User: The target is a thermonuclease family protein from Listeria.

Target sequence: MIDGDTLILAMGNQQKRVRLLLIDTPESVKPGVSVQPVAKEASDYLKESLTDQDVTYAYDLGNKQDKYGRELCYVFVEGTLVQKDLIERGYGIVRYAEAPNTTYLEELKNAEKIAKEQHFGVWGIDDYVQSKNGDEWFCCKVF

Starting antibody Fv, numbered sequentially along each chain: VH: QVQLQQSGDDLVKPGASVKLSCKASGYTFTSYNMDWIKQRPGQGLEWIGRIKPKKGKIYYNEIFKGKATLTVDISSSTAYIQLSSLSSEDSAVYFCARYGLLDGYMAYWGQGTSVTVSS VL: DIQMTQSPASLSASVGETVTITCRTSGDIFVNLAWYQQKQGKSPQLLVYNAAFLADGVPSRFSGSGSVTQYTLKISSLQPEDFGNYYCQHNNFKSSTFGGGTKVEIK

Structure prediction before any mutation:
Amino acid sequence: MIDGDTLILAMGNQQKRVRLLLIDTPESVKPGVSVQPVAKEASDYLKESLTDQDVTYAYDLGNKQDKYGRELCYVFVEGTLVQKDLIERGYGIVRYAEAPNTTYLEELKNAEKIAKEQHFGVWGIDDYVQSKNGDEWFCCKVF
Amino acid sequence: QVQLQQSGDDLVKPGASVKLSCKASGYTFTSYNMDWIKQRPGQGLEWIGRIKPKKGKIYYNEIFKGKATLTVDISSSTAYIQLSSLSSEDSAVYFCARYGLLDGYMAYWGQGTSVTVSS
Amino acid sequence: DIQMTQSPASLSASVGETVTITCRTSGDIFVNLAWYQQKQGKSPQLLVYNAAFLADGVPSRFSGSGSVTQYTLKISSLQPEDFGNYYCQHNNFKSSTFGGGTKVEIK
Repeated sequence: MIDGDTLILAMGNQQKRVRLLLIDTPESVKPGVSVQPVAKEASDYLKESLTDQDVTYAYDLGNKQDKYGRELCYVFVEGTLVQKDLIERGYGIVRYAEAPNTTYLEELKNAEKIAKEQHFGVWGIDDYVQSKNGDEWFCCKVF
Repeated sequence: QVQLQQSGDDLVKPGASVKLSCKASGYTFTSYNMDWIKQRPGQGLEWIGRIKPKKGKIYYNEIFKGKATLTVDISSSTAYIQLSSLSSEDSAVYFCARYGLLDGYMAYWGQGTSVTVSS
Repeated sequence: DIQMTQSPASLSASVGETVTITCRTSGDIFVNLAWYQQKQGKSPQLLVYNAAFLADGVPSRFSGSGSVTQYTLKISSLQPEDFGNYYCQHNNFKSSTFGGGTKVEIK
């Protein structure tokens, strides 16, 4: 399964679920709930950007897996950090920063600041990204 | 250092064909795409097509189908464009550029090859 | 099949002035837009990618902005080395389209 922040990657001889470190993206829309066009766009973009590419991954300094058994990784294509590219386009926000899994945190926050100032993607939808005490999340209500 | 070294300029007769080369170095050739761009004297940039070296997939600008043929030689890290049935409209500088969407688009360009079609 | 309309086709400006170049698209390109500078007889050089992000080594007097169908390159405090041609470009995984170009000349 692929959405904007979760992938399936071949890691050695196994396929594993990978959760992208330091990013949250909108979830896919379920029947009967509000449409989240940026969610589909983020998922489609990530899938296209990884198709037929040499993908590499790296763990950070902290836990290598979350409580659901997903691998906590940075993912790279063409020398570029995928989390950063998603954030630059406004397809995701910086989230889930928990030391010591914060090696790229400042780089991602810098990219997020520009995307926010430019109203890219999720930042172009009023009140969609909410924040409190330095934490950010997507509002599940449209209105 | 990423480098794209293009073949030397050509003077050709109408109706002939020419094959231009773009030798890549300083990166893994199969990890990026190669794009070709045409620029007539005093004119803007015109995208010709893109080739994915690893699997040989090619995307053409429709107006260059039948005119341009893109190929690669992975063993020599070289991309090629062949231009057929040359006319004066084909007189231009032809650039290769490495394309990667996650690379900030075309950060690396060859120096260009000038093709002159003269009667 | 995204069409790109770049304006103006040319402009004249003095050193120290601020200029703005606009690129309009026929449909939403979701900030998949780059800006290039080309000096006479040289290859294009990337200035801005993803509409607003400066390429490595590009001076901060260059800035990009815009979304959906309208994008802008701003050059603040023009320098002698900034005169030349500028192109916008839309890319996706299968194709690319360049704008018609803007010539920035010294007044």

Reply: Every structure and binding effect here is a computer prediction, not a measurement.

User: What does light-chain A52Q do in the first round?

Reply: It is predicted to bind worse. This CDR-L2 alanine rests against target Q118 and F120. Glutamine may be too large there, but the variant cannot be placed reliably, so its contacts are unknown.

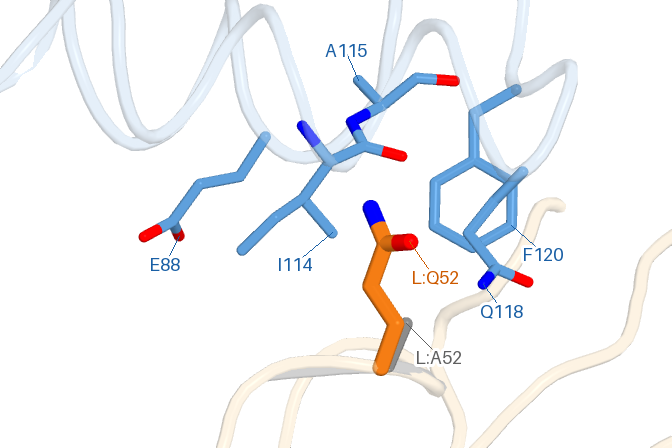
Light-chain A52Q, overlaid on the earlier pose, near target Q118 and F120, with the old side chain gray, the new one orange and target residues blue. Only one of the repeated predictions is pictured each time, with dashes for its possible hydrogen bonds; a bond that most other predictions lack is treated as absent in the text.

User: And heavy-chain D103R?

Reply: It is predicted to bind far better and becomes the template. The CDR-H3 aspartate only grazes target E78 and T80, whereas arginine forms a salt bridge with target E88, despite the like charge of target K84 nearby. Heavy-chain K57 also gains a salt bridge to target D52. Reversing the charge probably suits this largely acidic surface.

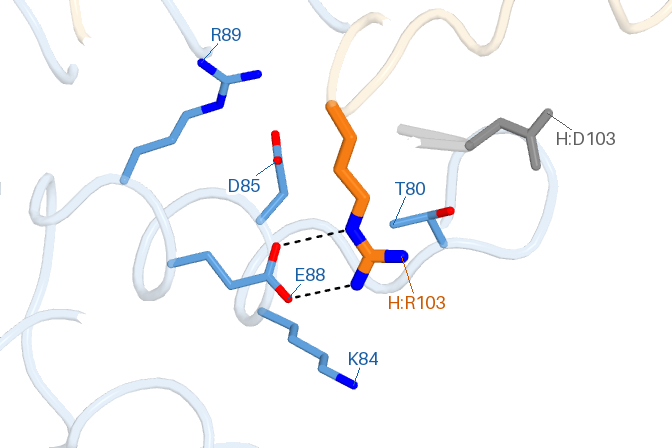
Heavy-chain D103R near target K84, D85 and E88, with the old binder overlaid on the new pose.

User: What about light-chain F53H?

Reply: It underperforms by a wide margin in silico. Like the CDR-L2 phenylalanine, histidine lies against target E88, A111 and I114, and it adds a hydrogen bond to the E88 backbone. However, heavy-chain K57 loses its salt bridge, and light-chain N50 its bond to target D85. The greasy A111 and I114 patch likely prefers a nonpolar ring.

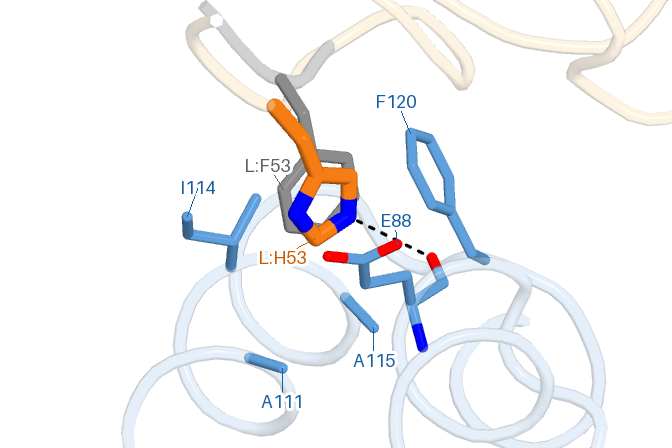
Light-chain F53H beside target E88, A111 and I114.

User: How does heavy-chain G100K fare?

Reply: It is expected to help, and joins D103R in the template. Glycine hardly reaches target E78, while lysine hydrogen-bonds to that residue's backbone and to target T80. A long donor side chain seems to put unused space in CDR-H3 to work.

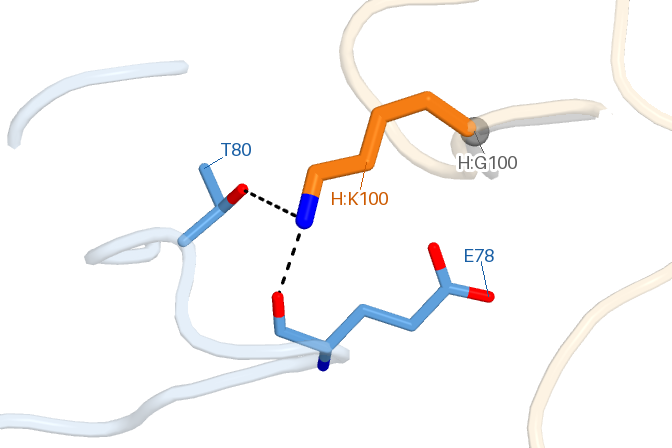
Heavy-chain G100K with target E78 and T80.

User: Next door, heavy-chain Y99S?

Reply: That mutation is expected to hurt. Both side chains merely brush target E78, but with serine, heavy-chain Y32 loses its packing against E78 and heavy-chain K100 its bond to the E78 backbone. Tyrosine's bulk may support these neighbours.

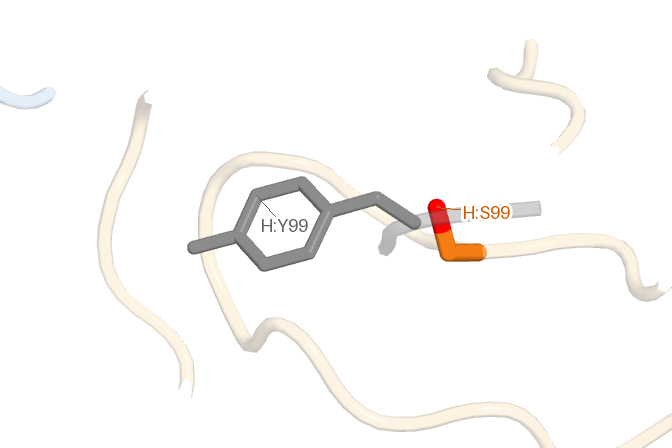
Heavy-chain Y99S, with no target residue near enough to draw.

User: What happens with heavy-chain L101R?

Reply: It outperforms the template in silico and is carried forward. Leucine lies against target Q53, V77 and E78. Arginine keeps the Q53 contact and the bond from its own backbone to E78, and adds a salt bridge to target E48, packing against target S49, and hydrogen bonds to the backbones of both. These polar partners plausibly outweigh the lost V77 contact.

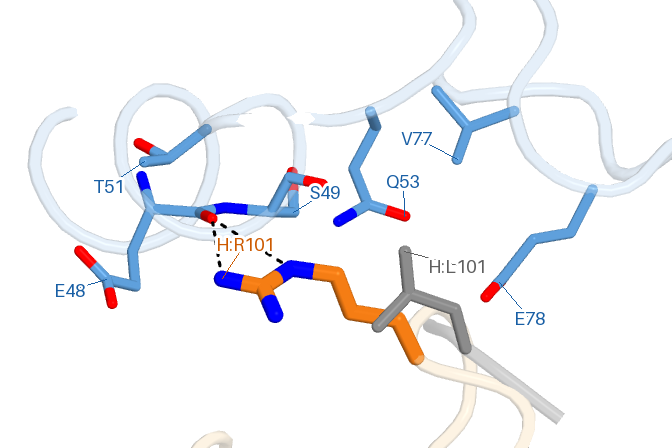
Heavy-chain L101R among target E48, S49, Q53 and E78.

User: And heavy-chain S31K?

Reply: Predicted binding is about the same, so the template stays. This CDR-H1 serine hydrogen-bonds to target D54, whereas lysine only skims target D54 and E78. A positive charge near acids apparently offers little unless it pairs with them.

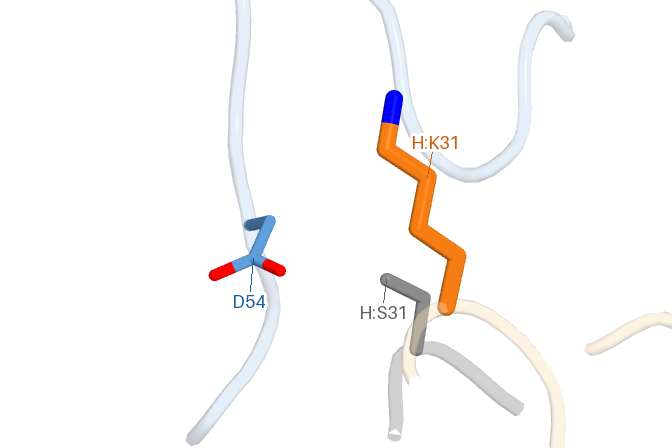
Heavy-chain S31K beside target D54.

User: What does heavy-chain G104L do?

Reply: It makes no real difference in silico and is not kept. Glycine just grazes target R89, while leucine settles against target Y45. Heavy-chain K100 gains a salt bridge to target E78, but light-chain N50 loses its packing against R89, so the changes may cancel.

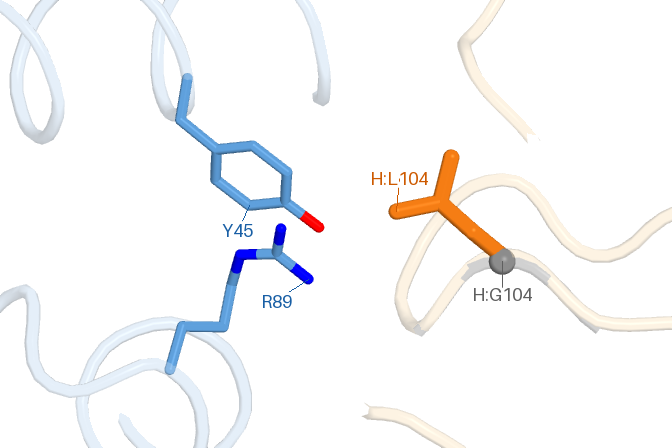
Heavy-chain G104L with target Y45 and R89.

User: How about light-chain F30K?

Reply: The predicted effect is neutral. The CDR-L1 phenylalanine has only glancing contact with target R89 and Y91. Lysine is similarly loose and approaches target E41 without pairing, suggesting a peripheral position.

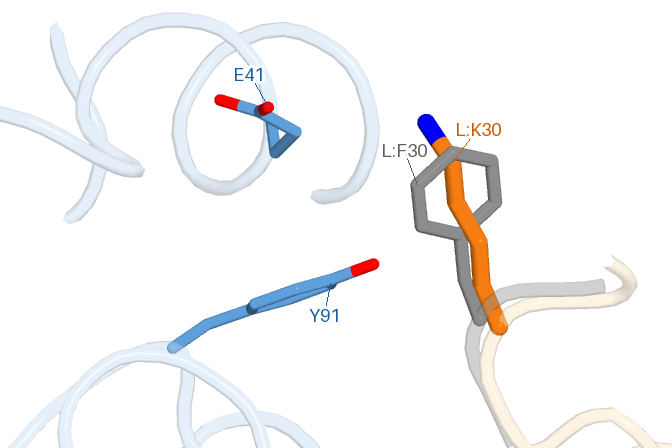
Light-chain F30K near target E41 and Y91.

User: And heavy-chain I58T?

Reply: It is expected neither to help nor to hurt. Neither side chain at this CDR-H2 position holds a lasting target contact. Heavy-chain K52 and K54 gain salt bridges to target D52 and D54, while other contacts lapse, including that of heavy-chain R101 with target S49.

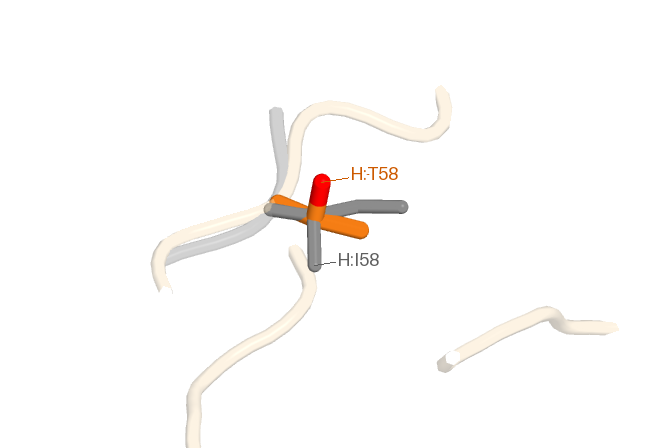
Heavy-chain I58T, with no target residue in drawing range.

User: What comes of heavy-chain N33S?

Reply: It performs like the template in silico. This CDR-H1 position makes no consistent target contact before or after, and gains in CDR-H2 come with losses in CDR-H3.

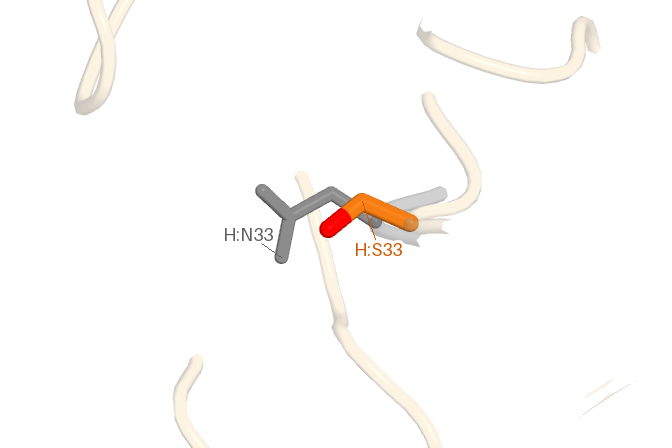
Heavy-chain N33S, with no target residue close enough to show.

User: What about heavy-chain Y99L?

Reply: Predicted binding is essentially unchanged. Leucine brushes target E78 as tyrosine does, and the neighbouring contacts that serine disrupts survive. This suggests the position needs bulk rather than an aromatic ring. The template keeps tyrosine.

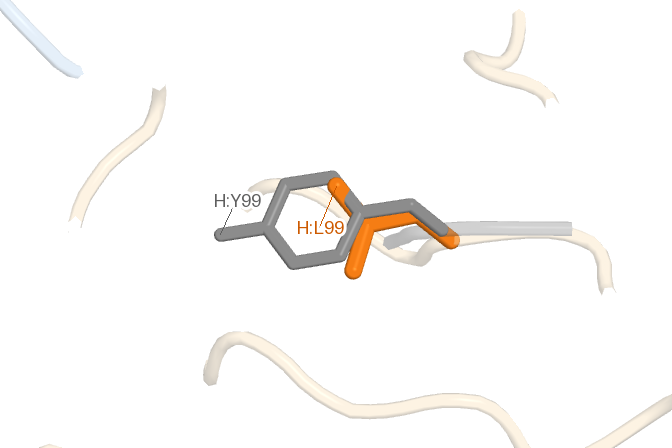
Heavy-chain Y99L, with no target residue near enough to appear.

User: How does heavy-chain L102R turn out?

Reply: It is predicted to bind far worse. Leucine nestles among target S49, V77, T80 and V82. Arginine gains a salt bridge to target D85 and a hydrogen bond to S49, but gives up V77. Light-chain N50 also loses its bond to D85, and light-chain V31 its contact with target R89. Burying a charge in this partly hydrophobic pocket probably costs more than the salt bridge returns.

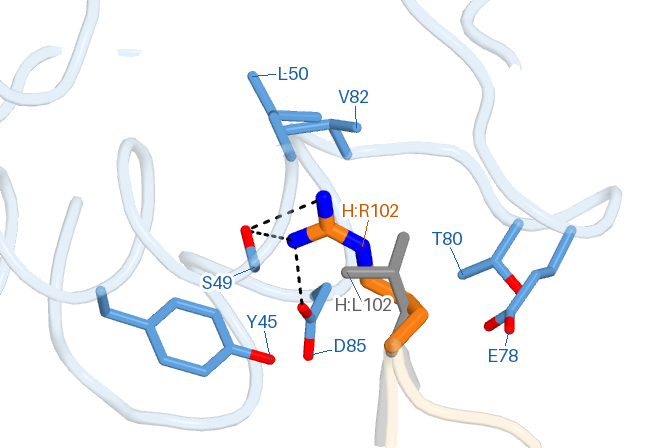
Heavy-chain L102R among target S49, T80, V82 and D85.

User: And light-chain N92S?

Reply: The prediction scarcely moves, and the template stands. Neither residue at this CDR-L3 position reliably touches the target.

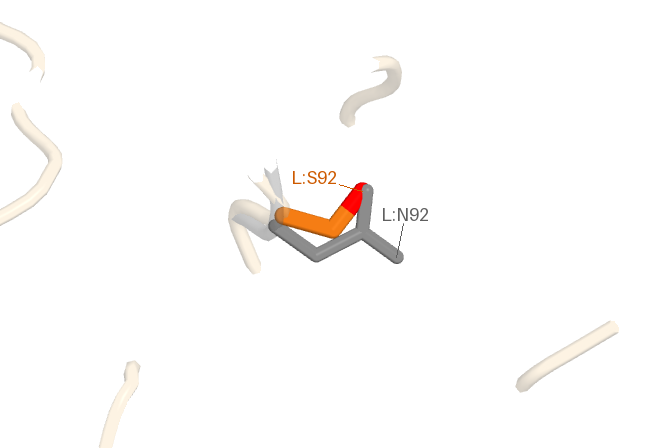
Light-chain N92S, with no target residue close enough to draw.

User: What does light-chain A52I do?

Reply: It underperforms in silico. Isoleucine touches target Q118 and F120 just as alanine does, but light-chain Y49, N50 and V31 lose contacts with target E88, D85 and R89, respectively. Taken with A52Q, this suggests that larger side chains crowd the site, whether polar or not.

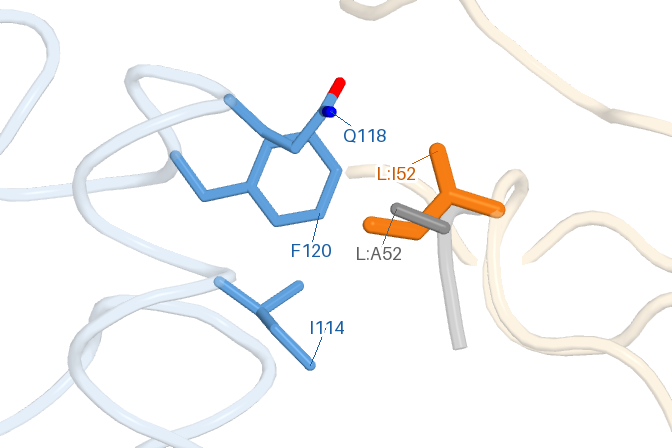
Light-chain A52I beside target Q118 and F120.

User: And light-chain V31W?

Reply: It is expected to hurt. The CDR-L1 valine fits against target R89 and F120, while tryptophan retains only F120. Heavy-chain residues 101 to 103 also lose packing against target S49 or T80, so the large ring may shift how the antibody sits.

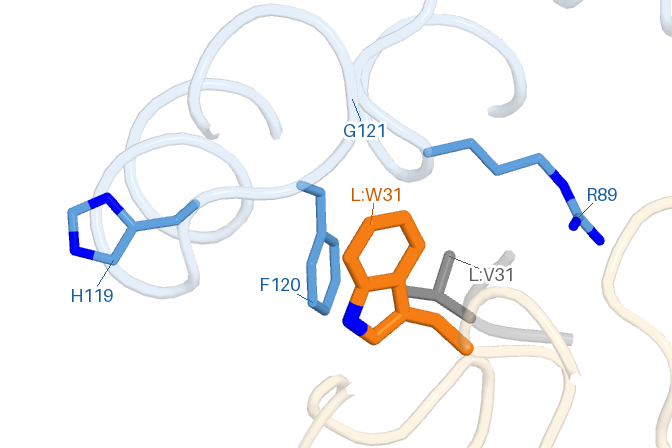
Light-chain V31W near target R89 and F120.

User: Which design is best overall?

Reply: The one carrying heavy-chain G100K/L101R/D103R. It is predicted to bind far better than the start, with a confidently modelled interface.

Its sequence: VH: QVQLQQSGDDLVKPGASVKLSCKASGYTFTSYNMDWIKQRPGQGLEWIGRIKPKKGKIYYNEIFKGKATLTVDISSSTAYIQLSSLSSEDSAVYFCARYKRLRGYMAYWGQGTSVTVSS VL: DIQMTQSPASLSASVGETVTITCRTSGDIFVNLAWYQQKQGKSPQLLVYNAAFLADGVPSRFSGSGSVTQYTLKISSLQPEDFGNYYCQHNNFKSSTFGGGTKVEIK

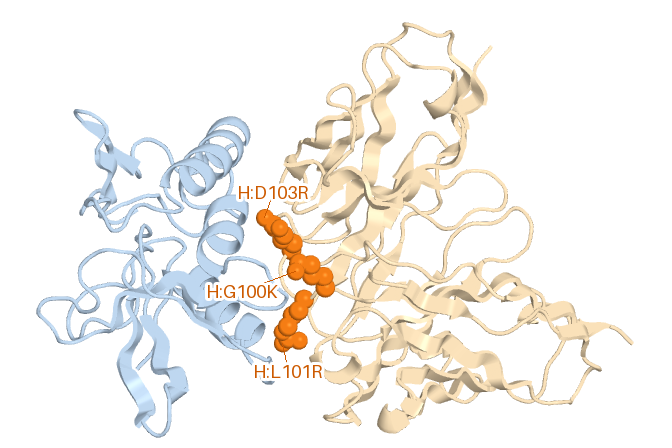
The whole final complex, with the target pale blue, the binder pale orange and the side chains that differ from the start as orange spheres.

User: What does this target want from a binder?

Reply: The predictions favor long, positive CDR-H3 side chains that reach specific partners: heavy-chain K100 to target E78 and T80, R101 to target E48, and R103 to target E88. Among them, heavy-chain 102 does better as a hydrophobic leucine against target V77 and V82, and heavy-chain 99 seems to need bulk.

On the light chain, they favor a nonpolar ring at 53 against target A111 and I114, and compact V31 and A52 beside target F120. Light-chain N32, Y49 and N50 supply hydrogen bonds to the target's D85, E88 and R89 cluster, and several variants predicted to bind worse disturb this network.

The predictions argue against burying a charge at heavy-chain 102, shrinking heavy-chain 99 to serine, making light-chain 53 polar, or enlarging light-chain 31 or 52. Adding charge at the rim without a firm partner brings no expected gain.